Side-chain changes in a minibinder against a putative NADH dehydrogenase

The target is a putative NADH dehydrogenase from Actinomycetota.

Target sequence: MSEPTSEEAPERMTIVAWSGDLDKMWPTLILGSTGAAYGMRTTIFFTFWGLFPLVRDDVRITGKNTMTKALAGMNRPGISHMKLSKLQMAGAGPWMMKKLARDDKVTDPKELLDMCLELDVNLWPCEMTMEMLGLRQDQLIDGVGTPVGAATALSEMSKSQINLFI

Starting binder sequence: SMRRQQMDNLKRKLVREIYDYVDSPEGKGKTIKEVTRRFFKKALAEDPYVKDEDIPPVLSVAWRITRAVVAAIANGLSVEQATEEFMASQ

Folding the sequences together gives this model.
Amino acid sequence: MSEPTSEEAPERMTIVAWSGDLDKMWPTLILGSTGAAYGMRTTIFFTFWGLFPLVRDDVRITGKNTMTKALAGMNRPGISHMKLSKLQMAGAGPWMMKKLARDDKVTDPKELLDMCLELDVNLWPCEMTMEMLGLRQDQLIDGVGTPVGAATALSEMSKSQINLFI
Amino acid sequence: SMRRQQMDNLKRKLVREIYDYVDSPEGKGKTIKEVTRRFFKKALAEDPYVKDEDIPPVLSVAWRITRAVVAAIANGLSVEQATEEFMASQ
Repeated sequence: MSEPTSEEAPERMTIVAWSGDLDKMWPTLILGSTGAAYGMRTTIFFTFWGLFPLVRDDVRITGKNTMTKALAGMNRPGISHMKLSKLQMAGAGPWMMKKLARDDKVTDPKELLDMCLELDVNLWPCEMTMEMLGLRQDQLIDGVGTPVGAATALSEMSKSQINLFI
Repeated sequence: SMRRQQMDNLKRKLVREIYDYVDSPEGKGKTIKEVTRRFFKKALAEDPYVKDEDIPPVLSVAWRITRAVVAAIANGLSVEQATEEFMASQ
């Protein structure tokens, strides 16, 4: 017997944030914050390299094994260190996007993340990814949820009218 | 420029409107989320020519102003002082 749908429950959007690339994280945070502003229950499930924006900028991945440490070292964690997938010219691309944000034309990714937190977007770190990389909760930025697994993420997605992989 | 002046005037107007609301009995006790959403929706409704690309910047401005206003009221600043403080931070 399925539970009756609550007609008064807010519509839901779930975004699986798979990529650690800035050009993909940016629309993820834009959609997340905008959805919350429109009253949607909005969840972002950060998995694989998509988890890195939730890691504090001063953290270095120490990993569980050598391969994990090498892979993490190739893609430095922290939202301020994210790179563009196509326009990473020794940092020129990310600098250009941050300059546009300072000119009030484009919102800075760090500010978007902070706004998501303020607007109660659910920021869910992937439990399996944290275990693979040797990350602890205290190495994540404040305000993110406790780590969740794929079953929890899938349950949220099954209740969501909008489901995106970015 | 005229476009910068128009945006500055909008920001000043929004600071005053948010300040008056937060300081009112209706707005007392509202969270930053609730105030941000209220004035974000109000700003979209009052300008029927807002393009989709403007929606995230409008939300960001509403959020920045709400945070500034809440802090200003907590510090005993007048709406004039809150406005000038916000505009100086731009």

All structures and outcomes described here are computed predictions that no measurement has verified.

Step 1 puts Leu44Phe + Trp63Phe into the starting binder, and the modelled interaction gets far weaker. Originally, Leu44 in the binder's second helix rests against target Tyr38, while Trp63 in its third helix lies across target Glu111, Asp114, Met115 and Glu118. The variant cannot be placed reliably on the target, so its contacts are unknown. Crowding at position 44 or loss of the broad indole ring at 63 could be responsible. The starting design remains the running best.

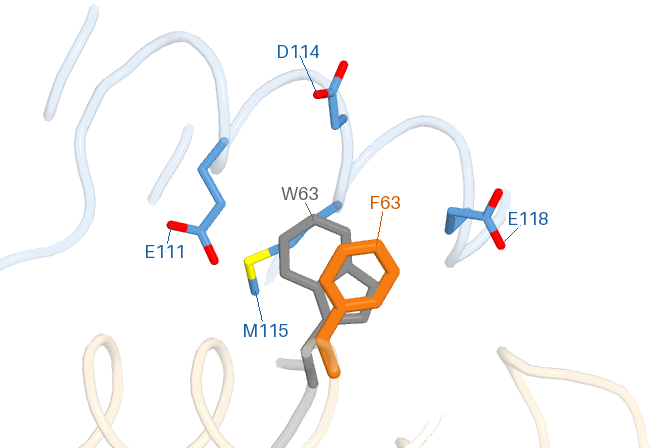
Trp63Phe, with the old side chain in gray, the new one in orange, and target Glu111, Asp114, Met115 and Glu118 in blue. Dashes in these pictures mark polar contacts in a single prediction; the text follows the consensus of the predictions, so the two can differ.

In step 2, Pro57Arg scores above the starting design. The proline, in the third helix, only grazes target Lys105 and Thr107, whereas the long, positive arginine forms a salt bridge with target Asp104. Binder Lys11 and Arg64 lose their own bridges to that aspartate, so the gain may reflect a better-placed charge pair. The mutation is carried forward.

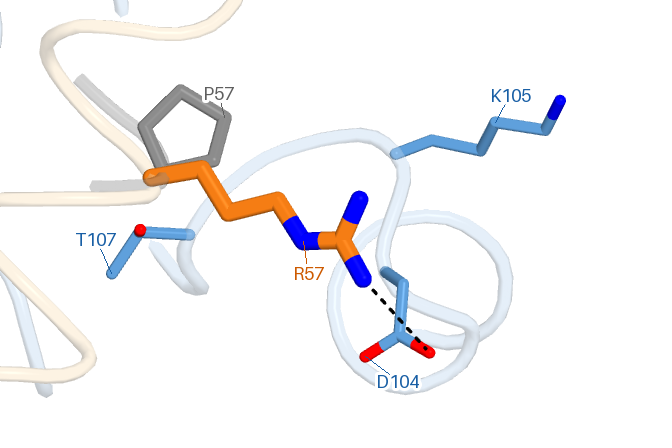
Pro57Arg beside target Asp104, Lys105 and Thr107.

Step 3, Arg16Gln, scores level with the running best. Neither side chain at this position in the first helix keeps in contact with the target, which probably explains why removing the charge matters little. Arg16 stays.

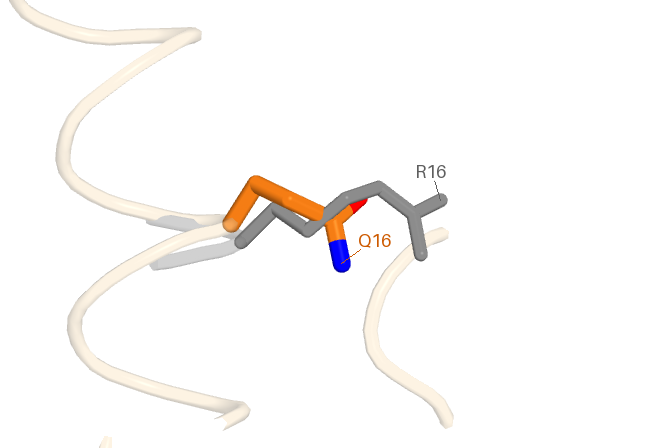
Arg16Gln, with no target residue near enough to draw.

With Glu26Gly in step 4, the modelled interaction is essentially unchanged. This binder loop position has no lasting target contact in either form. Binder Arg57 gains a hydrogen bond to the backbone of target Asp104, to no evident benefit, and the glycine is not kept.

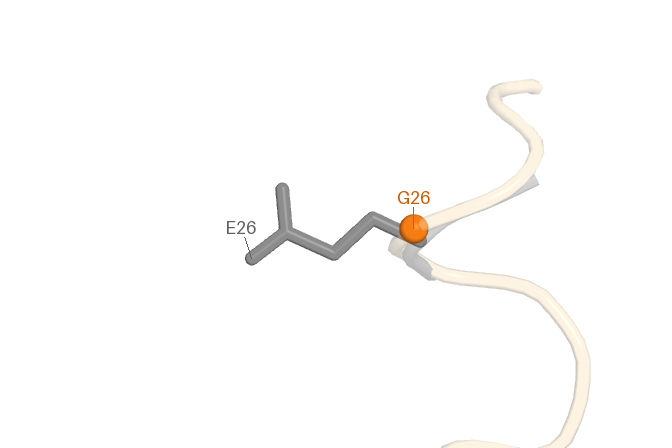
Glu26Gly, with no target residue close enough to appear.

Step 5 introduces Arg37Gln + Ser60Ile, and the pair is predicted to bind better. In the second helix, Gln37 lies against target Ala37 as the arginine did, but its hydrogen bond moves from the backbone of that alanine to the backbone of target Ala36. In the third helix, Ser60 of the running best only skims the target, whereas Ile60 sits against target Glu111 and Met115. Binder Trp63 also gains a hydrogen bond to target Glu118. Covering a methionine with a larger nonpolar group is a plausible source of the gain, but neither mutation is tested alone. Both join the running best.

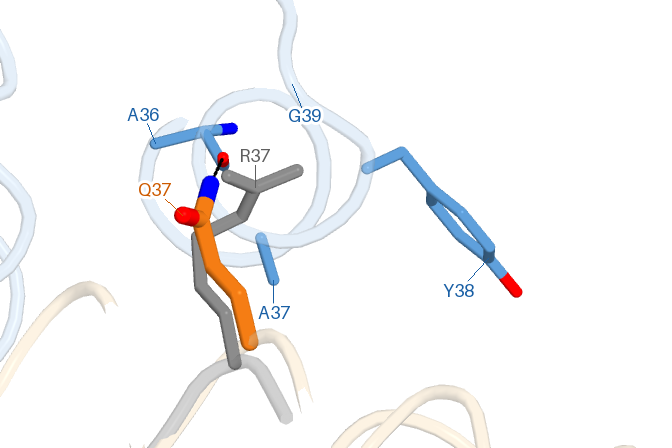
Arg37Gln beside target Ala36, Ala37, Tyr38 and Gly39.

In step 6, Ile60Leu is predicted to bind about equally well. Leucine preserves the contacts with target Glu111 and Met115 and also reaches target Thr107. The site seems to accept either shape of aliphatic side chain at this size. Ile60 is retained.

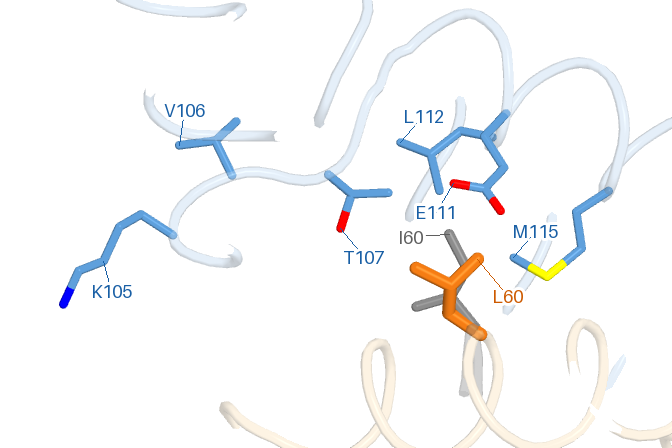
Ile60Leu among target residues including Thr107, Glu111, Leu112 and Met115.

Step 7 makes Leu59Ala, and the modelled interaction gets stronger. Leu59, in the third helix, presses against target Ser33, Ala37, Met115 and Leu119, while alanine only brushes Ala37 and Met115. Elsewhere, binder Lys41 gains a hydrogen bond to the backbone of target Tyr38 and binder Ile55 settles against that tyrosine, although binder Trp63 loses its packing against target Glu118. The leucine may have acted as a wedge, keeping its neighbours from seating closely. A residue with many contacts is therefore not always a helpful one. Ala59 is carried forward.

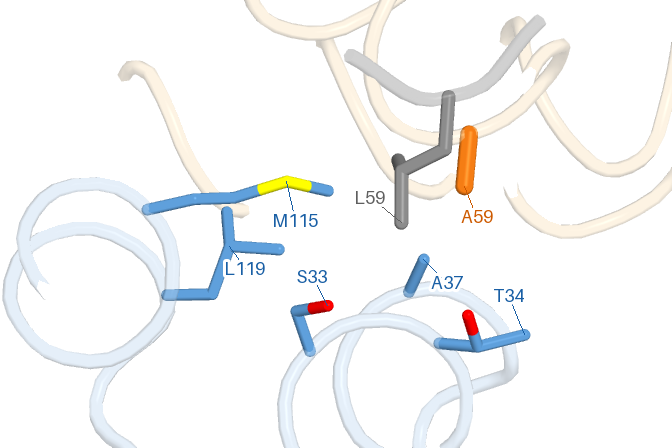
Leu59Ala facing target Ser33, Thr34, Ala37, Met115 and Leu119.

Thr36Ser, in step 8, scores about the same as the running best. Thr36 in the second helix leans on target Leu119, and serine, lacking the methyl group, hardly reaches it. That small nonpolar contact appears to contribute little. Thr36 stays.

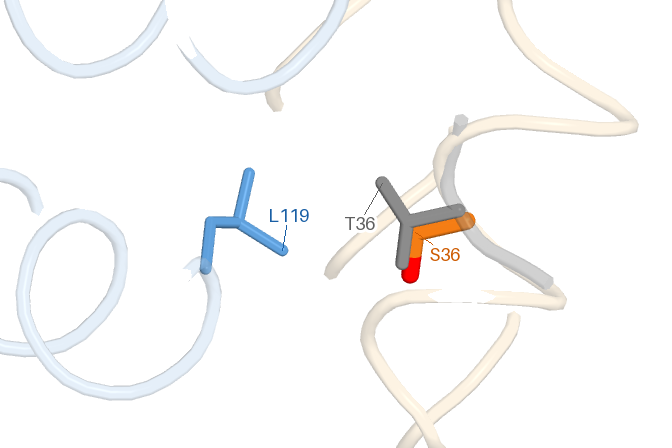
Thr36Ser next to target Leu119.

Step 9 tries Arg64Leu, with no real change in predicted binding. From the third helix, Arg64 makes a hydrogen bond to target Thr107 and a salt bridge with target Glu111, while leucine manages only a glancing contact with the glutamate. Polar pairs compete with water, which may explain why these can be lost so cheaply. The mutation is set aside.

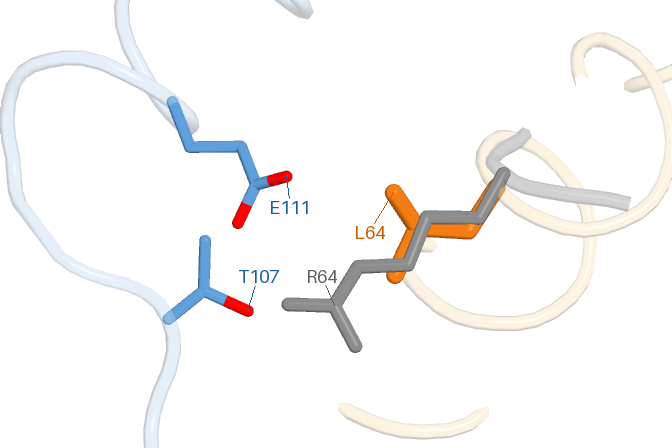
Arg64Leu near target Thr107 and Glu111.

In step 10, Leu44Ile + Ile55Met leaves the modelled interaction about as strong as before. Both binder positions touch target Tyr38 before and after the exchange, suggesting that the ring accepts more than one arrangement of aliphatic neighbours. Neither mutation is kept.

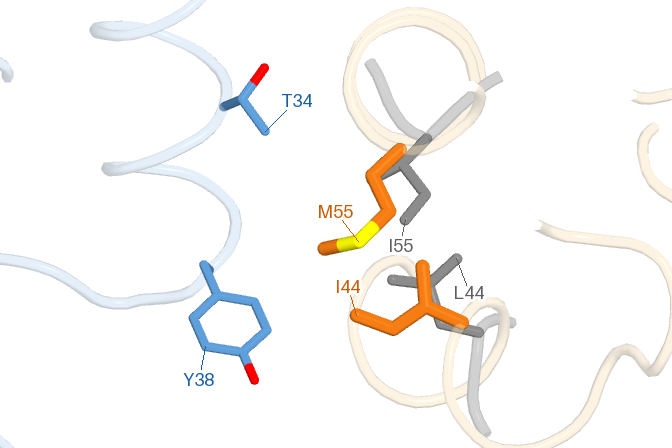
Leu44Ile + Ile55Met with target Thr34 and Tyr38.

Step 11, Thr36Asn + Phe40Tyr, scores far below the running best. Asn36 still meets target Leu119, and Tyr40 in the second helix covers target Ala37 and Tyr38 as the phenylalanine did. Binder Ile55 loses touch with target Tyr38, but the contacts alone hardly explain so large a drop. Both mutations bring more polar groups against largely nonpolar surface, where shedding water may be costly. Their effects cannot be separated, and both are discarded.

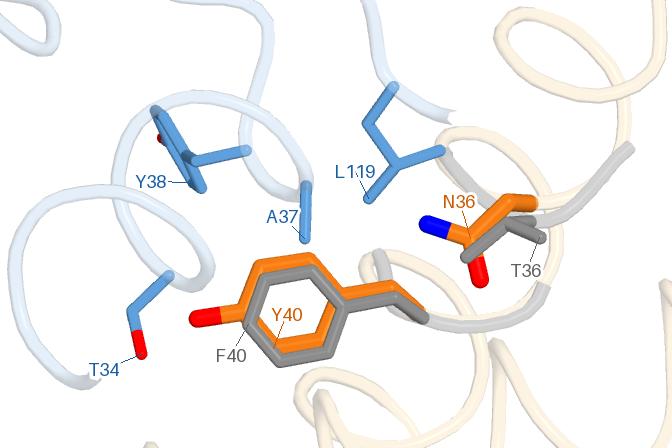
Thr36Asn + Phe40Tyr with target Thr34, Ala37, Tyr38 and Leu119.

Thr36Val + Lys41Tyr, in step 12, is predicted to bind neither better nor worse. Valine matches threonine's contact with target Leu119. Tyr41, in the second helix, keeps the lysine's packing and backbone hydrogen bond at target Tyr38, spreads over target Ser2, Glu3 and Pro4, and bonds to the backbone of that serine. Meanwhile, binder Gln37 gives up target Ala36 and Ala37 for Tyr38. Gains and losses may cancel, or the target's chain end may be too mobile to offer much. The running best is unchanged.

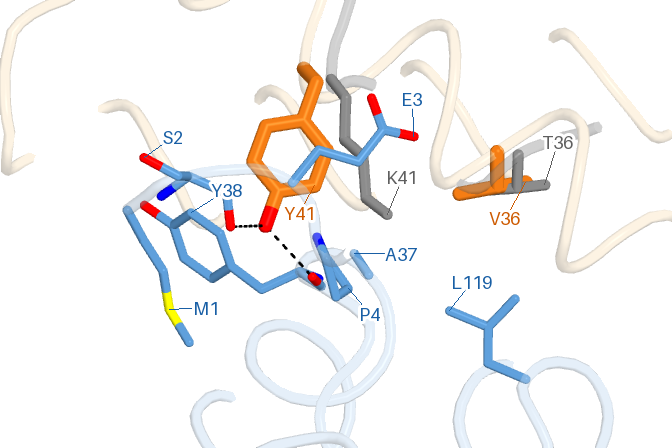
Thr36Val + Lys41Tyr with target residues including Ser2, Glu3, Pro4, Tyr38 and Leu119.

In step 13, Lys41Glu scores on a par with the running best. Glutamate loses the lysine's hold on target Tyr38 and finds no steady partner, while the backbone of binder Gln90 gains a hydrogen bond to target Lys105. The contacts of position 41 thus look dispensable, though Lys41 stays.

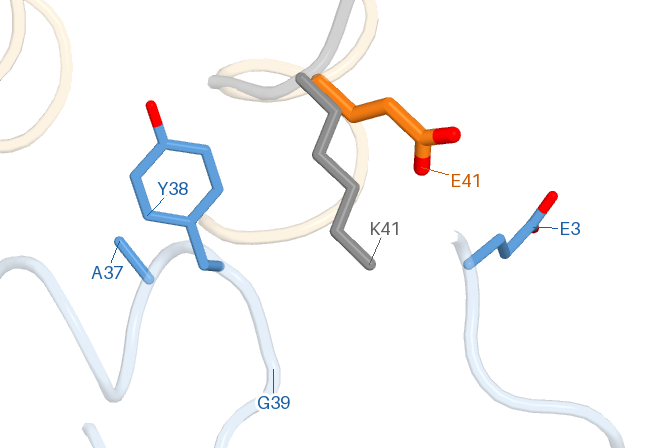
Lys41Glu near target Glu3, Ala37, Tyr38 and Gly39.

Step 14 makes Arg67Asn, and the modelled interaction holds steady. Arg67 in the third helix lies against target Glu118 and forms a salt bridge with it. The shorter, neutral asparagine offers a hydrogen bond instead, which may be an adequate substitute, and binder Gln90 again bonds to target Lys105. The mutation is not adopted.

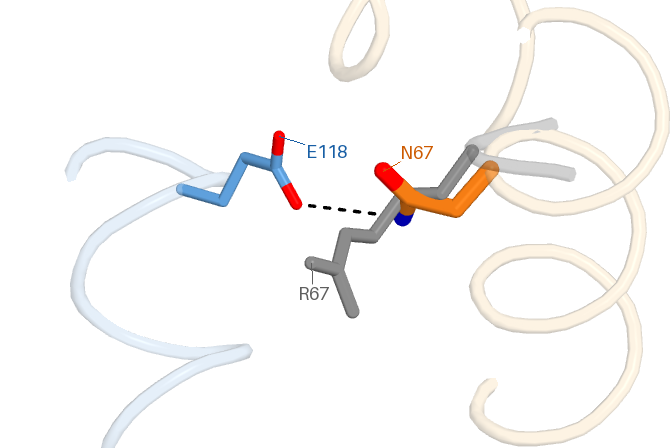
Arg67Asn next to target Glu118.

With Lys33Ala + Lys41Leu in step 15, predicted binding is about the same. Ala33 in the second helix still touches target Leu119 but loses the lysine's salt bridge with target Asp120. Leu41 stays against target Tyr38 without the backbone hydrogen bond. Binder Gln37 loses its bond to target Ala36 but gains contact with target Tyr38 and Gly39, and binder Trp63 again rests on target Glu118. The added packing may offset the lost polar links. Neither mutation is kept.

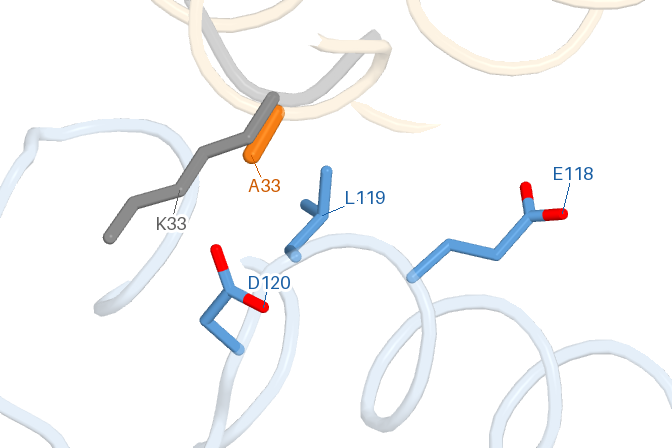
Lys33Ala beside target Glu118, Leu119 and Asp120.

The best design overall is the one from step 7. It carries Arg37Gln + Pro57Arg + Leu59Ala + Ser60Ile and is predicted to bind far better than the start, with a confidently modelled interface.

Final binder sequence: SMRRQQMDNLKRKLVREIYDYVDSPEGKGKTIKEVTQRFFKKALAEDPYVKDEDIPRVAIVAWRITRAVVAAIANGLSVEQATEEFMASQ

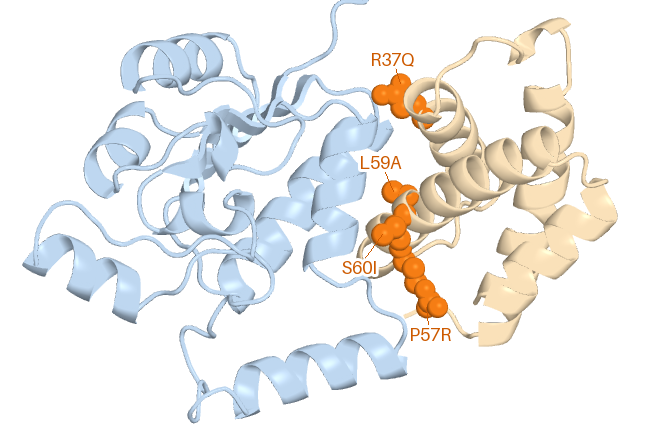
The final complex, with the target in pale blue, the binder in pale orange and the side chains that differ from the start as orange spheres.

For this target, the predictions favor a largely nonpolar face on the binder's second and third helices. Binder Phe40, with aliphatic residues at 44 and 55, gathers around target Tyr38. Binder Trp63 and an isoleucine or leucine at 60 cover the region around target Met115. At binder position 59, a small alanine is preferred to leucine. Glutamine at 37, favored together with Ile60, supplies a hydrogen bond to the target backbone. Arginine is preferred to proline at 57, although its salt bridge with target Asp104 is not a steady feature of the final interface.

The charged binder residues at 33, 41, 64 and 67 appear replaceable, and the changes away from the target at 16 and 26 offer nothing. The predictions argue most strongly against Leu44Phe + Trp63Phe and Thr36Asn + Phe40Tyr, which suggests keeping the aromatic residues at 40 and 63 as they are and avoiding extra bulk or polarity where nonpolar surfaces already fit.